Antibody substitutions against the sporulation inhibitor of replication protein SirA

The target was SirA from Bacilli: MRIYSIFHIKKQYQSFVFGRERQLLEMVTTKEPALESSVSKQLSYLCEPIEGRMVQGVLYEHLKKSFPTIQWVNEYMKFEHQFKGGLKIKVCTYHLEAICEGSRMLDLDLFHSLSQMNDSFIAFNAEDSECGWLKPIKHASY

The starting antibody Fv, numbered sequentially along its heavy chain (HC) and light chain (LC), was: VH: QVQLQESGPGLVAPSQSLSITCTVSGFSLTSNNVNWVRQPPGKGLEWLGMINDYGSAYYNSALKSRLSISKDNSKSQVFLKMNSLHTDDTARYYCARLYRLVMDYWGQGTTVTVSS VL: DIVLTQSPASLSASVGETVTITCRASGNDVEFAAWYQQKQGKSPQLLVYYEDVLADGVPSRFSGSGSGTQYSLKINSLQPDDFGSYYCQHGPPTTTFGGGTKLEIK

Predicted complex (target, then binder):
């Protein structure tokens, strides 16, 4: 089971976050409860709020061709495939929580769909300490 | 234990170049950024620039034309070069680690005097 | 470029008093606000980050707060060890420091 937190970085901060993805991962994955509200405030400066209905609409239109079963369970939009496995998406204020249970094809399908919406999505996997942009980022110097 | 140590020339003539080395320990330059900050005698702090995990450098816009920041990850060293020195460049020069987007550890600094 | 206006530039206060130092940014966005303490002849040390989080080992008599373009450092019950200079900081994409506040205990 793979769990991702996916953020939409504001366009003006792409260059700032480029080469600081590990710094952002460490901030987002901090386990100190006293920091939770302060970290959330800092994320609101860097990230666009997730437009839930728009994101869910795009995911539905892109993924319905590949996933026979699509349903809402609690706060999750679920996509199920007999061979690939299950993909669950929860929309939060500043990120998407994605749960992939099964084939790596789930991850690829999700990332491809999101990357067509925007060029500023970054995904974090806290358990594996991995992060990456869903599209290549254009380097900028200041 | 995180440590940063600056090493510089001390005294430099005007119009010459300044080179300062920041040697770090207790963290990796491939996953931490390093900032350069200076402080003229009796004055405040001035950010000079930084180098990110990938080796891309960013500079104070007022000083950009004279600054160069680079690093050697295998030696745990970050380098600051400043060209065309003026007496106004006399300052204490610091390097500092960026962790979770804040400068949490600072070196002790090295004083550079620009004088004839 | 963001300009940070820090006030006061200098401040004298007695041991046991409460003081407040303020910093105002020239823009609408305040990101990663931090405060640094610099004692005479020493390097700056991180005091407060993310606007209101105390760095490790910082006494609870220090507190940060802020909203919008303005943020403050408050020091309750001043101690002799608190004198020195204080700097606010804000970024990104670059880093900007305030002009500093020299705190003298009288």
């Amino acid at each position: 089971m793979r769990i991702y937190s996916i953020f939409h970085i504001k366009k003006q901060y792409q260059s700032f976050v480029f080469g600081r993805e590990r710094q952002l991962l460490e901030m987002v994955t901090t386990k100190e409860p006293a920091l939770e509200s302060s970290v959330s405030k800092q994320l609101s400066y860097l990230c666009e709020p997730i437009e839930g209905r728009m994101v869910q609409g795009v995911l539905y239109e892109h993924l319905k061709k590949s996933f026979p079963t699509i349903q809402w369970v609690n706060e999750y939009m679920k996509f199920e495939h007999q061979f690939k496995g299950g993909l669950k998406i929860k929309v939060c204020t500043y990120h998407l929580e994605a749960i992939c249970e099964g084939s790596r094809m789930l991850d690829l399908d999700l990332f491809h769909s999101l990357s067509q919406m925007n060029d500023s999505f970054i995904a974090f996997n806290a358990e594996d300490s991995e992060c990456g942009w869903l599209k290549p980022i254009k380097h900028a110097s200041y | 234990q995180v440590q940063l140590q600056e090493s510089g020339p001390g005294l430099v003539a005007p119009s010459q170049s300044l080179s300062i080395t920041c040697t770090v320990s207790g963290f990796s330059l491939t996953s931490n950024n390093v900032n350069w900050v200076r402080q003229p005698p009796g004055k405040g702090l001035e950010w000079l620039g930084m180098i990110n995990d990938y080796g891309s450098a960013y500079y104070n816009s007022a000083l950009k034309s004279r600054l160069s920041i680079s690093k050697d990850n295998s030696k745990s060293q970050v380098f600051l070069k400043m060209n065309s020195l003026h007496t106004d460049d006399t300052a204490r020069y610091y390097c500092a680690r960026l962790y979770r987007l804040v400068m949490d550890y600072w070196g002790q600094g090295t004083t550079v005097t620009v004088s004839s | 470029d963001i300009v940070l206006t820090q006030s006061p530039a200098s401040l004298s206060a007695s041991v046991g008093e409460t003081v407040t130092i303020t910093c105002r940014a020239s823009g609408n966005d305040v990101e990663f606000a931090a405060w640094y303490q610099q004692k005479q002849g020493k390097s700056p040390q991180l005091l407060v980050y993310y606007e209101d989080v105390l760095a490790d080992g910082v006494p609870s008599r220090f507190s940060g707060s802020g909203s919008g373009t303005q943020y403050s450092l408050k020091i309750n019950s001043l101690q002799p060890d608190d004198f020195g200079s204080y700097y606010c900081q804000h970024g990104p994409p670059t880093t900007t420091f305030g002009g500093g506040t020299k705190l003298e205990i009288k």

All structures and outcomes here were predicted by a model, and none was measured.

The first mutant changed L to F at HC position 101, in CDR-H3, where the leucine lay against target F16, R20 and Q23. It ranked better and became the reference. The phenylalanine kept those neighbors, reached target L24 and made a backbone hydrogen bond to Q23. The larger ring probably filled this partly nonpolar site more completely.

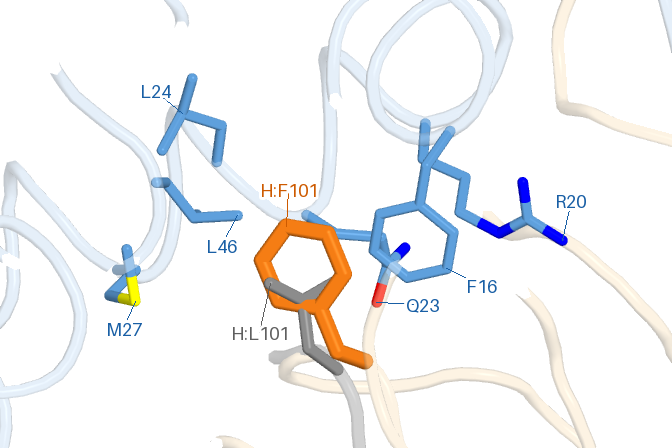
HC L101F is shown near target F16, R20, Q23 and L24, with the old side chain gray, the new one orange and target residues blue. In every panel, a dashed line is a polar contact in that particular model; the discussion ignores those that don't recur across predictions.

Next came LC V to I at position 30, E to P at 31 and G to I at 91. The valine had no stable contact, the glutamate rested on target Y45, and the glycine grazed F16. Predicted binding was stronger, and all three were carried forward. LC I30 brushed target Y45, P31 met both Y13 and Y45, and I91 packed against F16. Nonpolar side chains plausibly suited this aromatic patch, although none was tested alone.

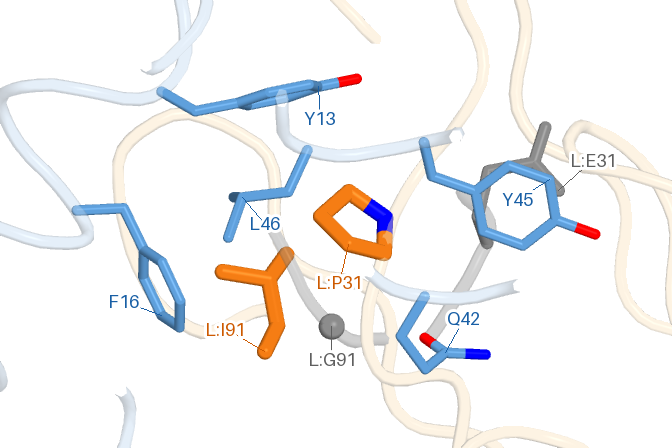
LC E31P and G91I are shown with target Y13, F16 and Y45.

Another mutant combined HC Y to V at position 58 with LC P to L at 31, V to L at 53 and I to T at 91. The old residues touched, respectively, target F18, G19 and Y142; Y13 and Y45; L35; and F16. This set came out ahead in the prediction and became the reference. LC L31 added target L46, LC L53 added S38, and LC T91 stayed on F16, while HC V58 made no lasting contact. The leucines' longer reach may have helped, but credit belonged to the group.

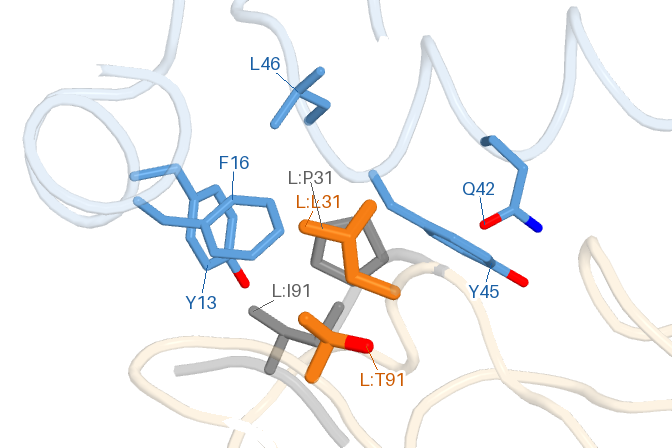
LC P31L and I91T are shown with target Y13, F16, Y45 and L46.

HC D to F at position 53 and R to Q at 100 were then tried with LC L to E at 31. The aspartate hydrogen-bonded to the target backbone at G19, E21 and R22, the arginine formed a salt bridge with E26, and the leucine covered Y13, Y45 and L46. The mutant ranked far worse. HC F53 retained only target R22, and HC Q100 merely skimmed the surface. LC E31 hydrogen-bonded to target Y13 but lost L46. With all three sites disturbed, the cost could not be apportioned.

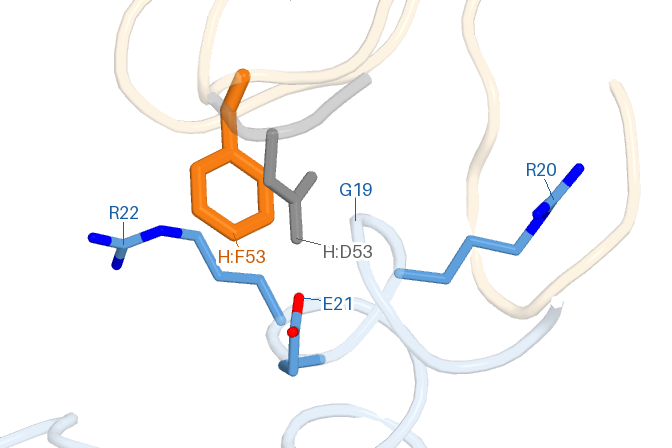
HC D53F is shown beside target G19, R20, E21 and R22.

The following mutant carried HC Y to K at position 59, LC F to S at 32 and LC P to Y at 93. The phenylalanine sat against target F16, M27 and Q42, the proline grazed F16, and the tyrosine had no consistent partner. Predicted binding was much weaker. HC K59 hardly reached target Y142, and LC S32 hydrogen-bonded to Q42 and met Y45 but left F16 and M27. LC Y93 spread over target Y13, F16, Y45 and L46 and also bonded to Q42. These new contacts apparently did not offset the losses, perhaps chiefly that of the ring at LC 32.

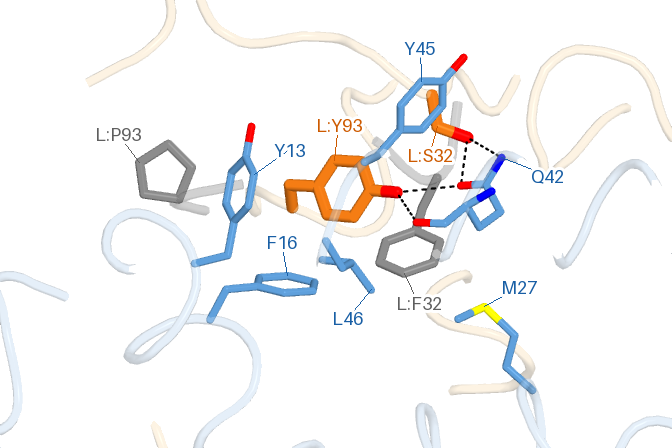
LC F32S and P93Y are shown among target Y13, F16, M27, Q42 and Y45.

Y to M at HC position 54 replaced a CDR-H2 tyrosine that lay along target F18, G19 and E21 and hydrogen-bonded to E21. The substitution was computed to be unfavorable. Methionine found no steady hold, suggesting that this loop was better served by a flat ring with a hydroxyl than by a flexible nonpolar chain.

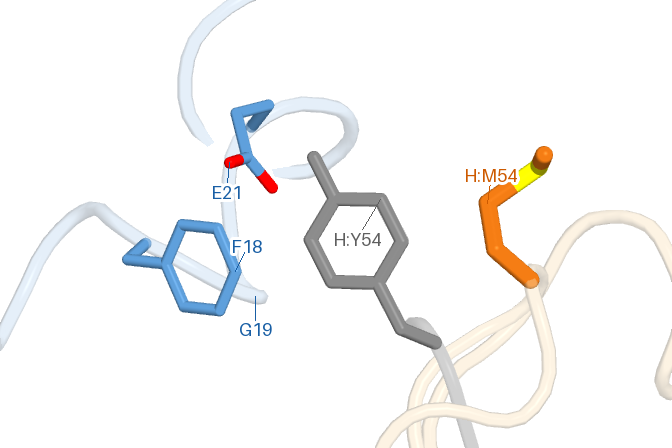
HC Y54M is shown next to target F18, G19 and E21.

HC F to L at position 101 was next paired with LC L to E at 31 and L to D at 53. The phenylalanine contacted target F16, R20, Q23 and L24, LC L31 the patch around Y45, and LC L53 both L35 and S38. This mutant fell far behind in the prediction. No reliable bound arrangement emerged, so contacts could not explain the result.

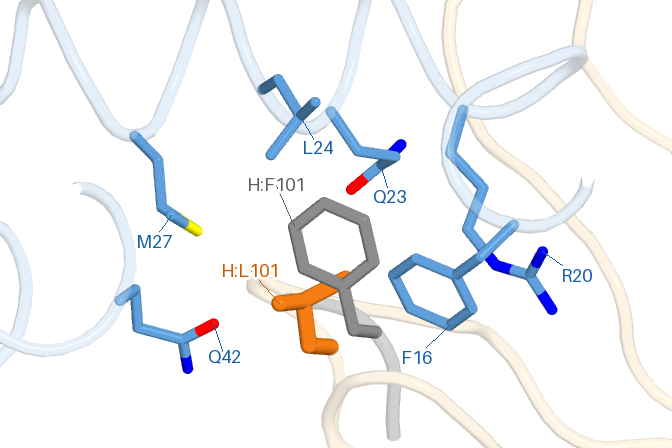
HC F101L is shown with target F16, R20, Q23 and L24.

On its own, F to I at LC position 32 altered the CDR-L1 residue lying against target F16, M27 and Q42. It was predicted to diminish binding. Isoleucine touched only target L46, and the backbone hydrogen bond to Q42 disappeared. Since the serine variant had also lost F16 and M27, the ring's size and shape probably mattered beyond simple hydrophobicity.

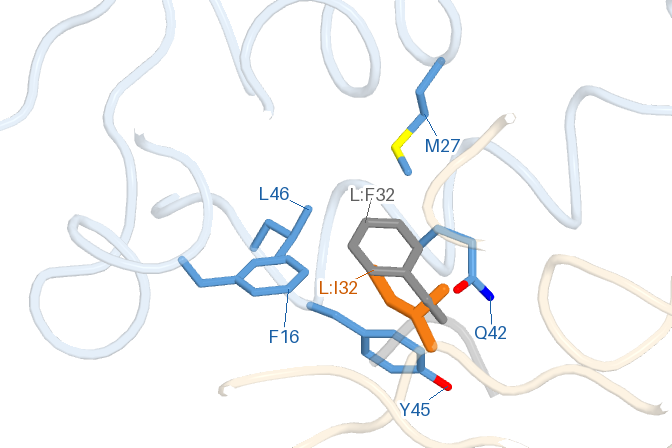
LC F32I is shown amid target F16, M27, Q42 and L46.

L to E at LC position 53 put a charge in CDR-L2 where leucine rested on target L35 and S38. The mutant ranked about the same, and the reference kept leucine. Glutamate preserved both contacts and added a hydrogen bond to target S38, which may have balanced the loss of nonpolar character.

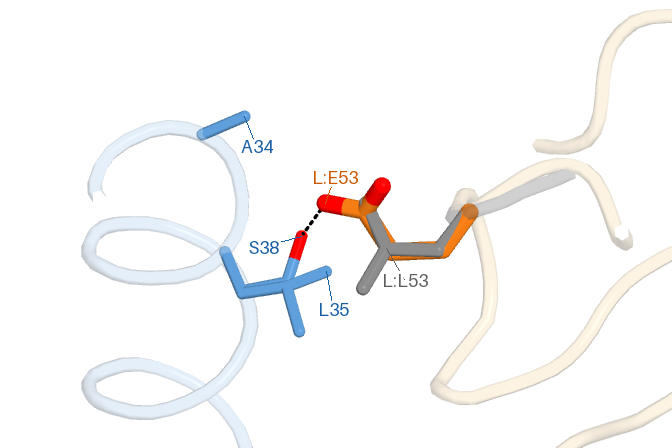
LC L53E is shown near target A34, L35 and S38.

R to S at HC position 100 shortened the CDR-H3 side chain that packed against target E26 and paired with its charge. Predicted binding became much weaker. The serine's backbone hydrogen-bonded to target Q23 and E26, but the packing and salt bridge were gone. A long, positive side chain seemed important here, consistent with the earlier glutamine mutant.

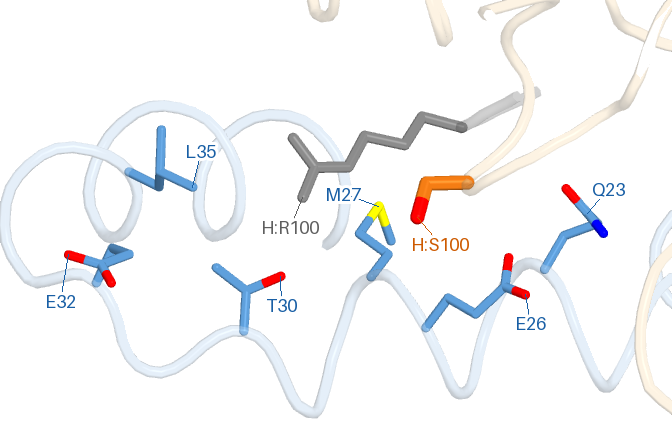
HC R100S is shown with target Q23, E26, M27 and T30.

F to L at HC position 101 was then tried alone, at the site formed by target F16, R20, Q23 and L24. It ranked worse. Leucine fell short of target L24, and the neighboring HC R100 lost its salt bridge to E26. The ring may therefore have both filled the site and steadied the loop.

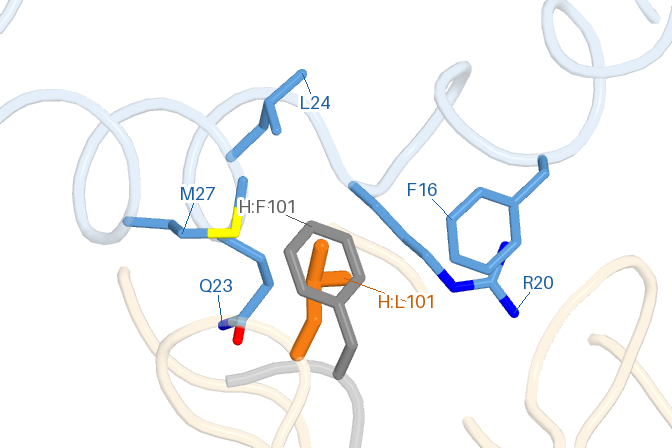
HC F101L is shown against target F16, R20, Q23 and L24.

A further mutant joined HC N to D at position 33, D to F at 53 and F to L at 101 with LC I to P at 30. The asparagine grazed target G19, the aspartate gripped the backbone from G19 to R22, the phenylalanine occupied the F16 and L24 site, and the isoleucine brushed Q42 and Y45. The combination was computed to be unfavorable. HC D33 hydrogen-bonded to target Q23 and LC P30 packed against Y45, but HC F53 lacked the backbone bonds and HC L101 missed F16 and L24. That leucine, already costly alone, may have explained much of the decline.

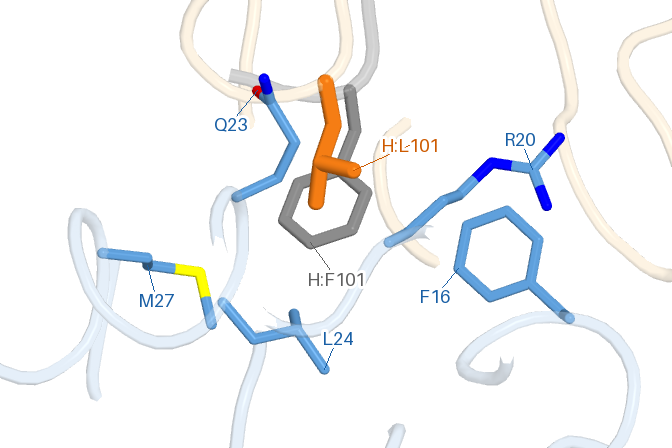
HC F101L is shown alongside target F16, R20, Q23, L24 and M27.

HC D to N at position 53 and Y to N at 54 came with LC L to I at 31 and Y to L at 50. The HC pair held the target stretch from F18 to R22, LC L31 covered Y13, Y45 and L46, and LC Y50 met M27, V39 and Q42. The mutant came out behind in the prediction. Both asparagines made only glancing contact, LC I31 lost target L46, and LC L50 lost V39. Any of these looser fits could have contributed.

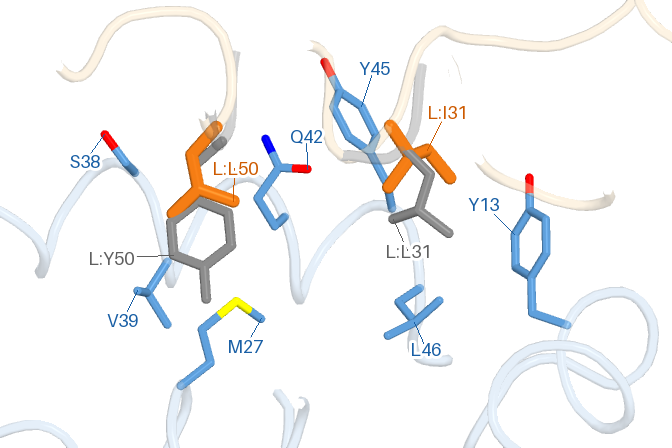
LC Y50L and L31I are shown with target Y13, M27, V39, Q42, Y45 and L46.

HC S to R at position 31 was combined with LC L to D at 31 and E to A at 51. The serine grazed target R22, the leucine lay on Y13, Y45 and L46, and the glutamate made a salt bridge to K41 and a hydrogen bond to Y45. These substitutions were predicted to diminish binding. HC R31 pressed against the like-charged target R22, LC D31 kept only Y45, and LC A51 gave up both polar interactions. Repulsion, reduced packing and the missing salt bridge were all plausible causes.

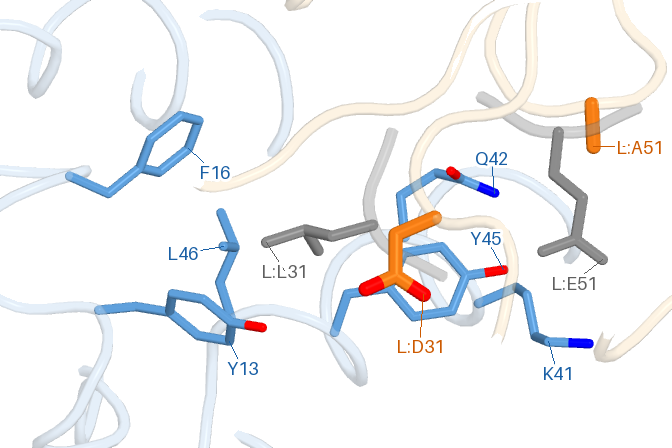
LC L31D and E51A are shown with target Y13, K41, Q42, Y45 and L46.

The best design was thus the third mutant, carrying HC V58 and F101 and LC I30, L31, L53 and T91. It ranked far better than the start, with a confidently predicted interface.

Its sequence was: VH: QVQLQESGPGLVAPSQSLSITCTVSGFSLTSNNVNWVRQPPGKGLEWLGMINDYGSAVYNSALKSRLSISKDNSKSQVFLKMNSLHTDDTARYYCARLYRFVMDYWGQGTTVTVSS VL: DIVLTQSPASLSASVGETVTITCRASGNDILFAAWYQQKQGKSPQLLVYYEDLLADGVPSRFSGSGSGTQYSLKINSLQPDDFGSYYCQHTPPTTTFGGGTKLEIK

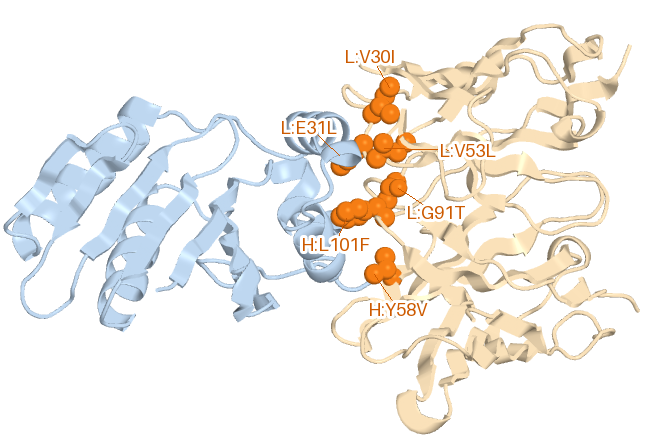
The final complex is shown with the target pale blue, the binder pale orange and side chains that differ from the start as orange spheres.

Against SirA, the predictions favored aromatic rings at three positions: HC F101 by target F16 and L24, LC F32 by F16, M27 and Q42, and HC Y54 along F18 to E21. They also favored a long, positive side chain at HC 100, opposite target E26. Each of these was supported by a single substitution.

Evidence from combined substitutions pointed less firmly to leucine at LC 31 for target Y13, Y45 and L46, aspartate at HC 53 for the G19 to R22 backbone, tyrosine at LC 50 for M27 and V39, and glutamate at LC 51 for K41. LC 53 accepted either leucine or glutamate. The predictions argued against replacing the key rings with smaller or flexible side chains and against giving up the salt bridge to target E26, and more tentatively against an acid at LC 31 or a positive charge facing target R22.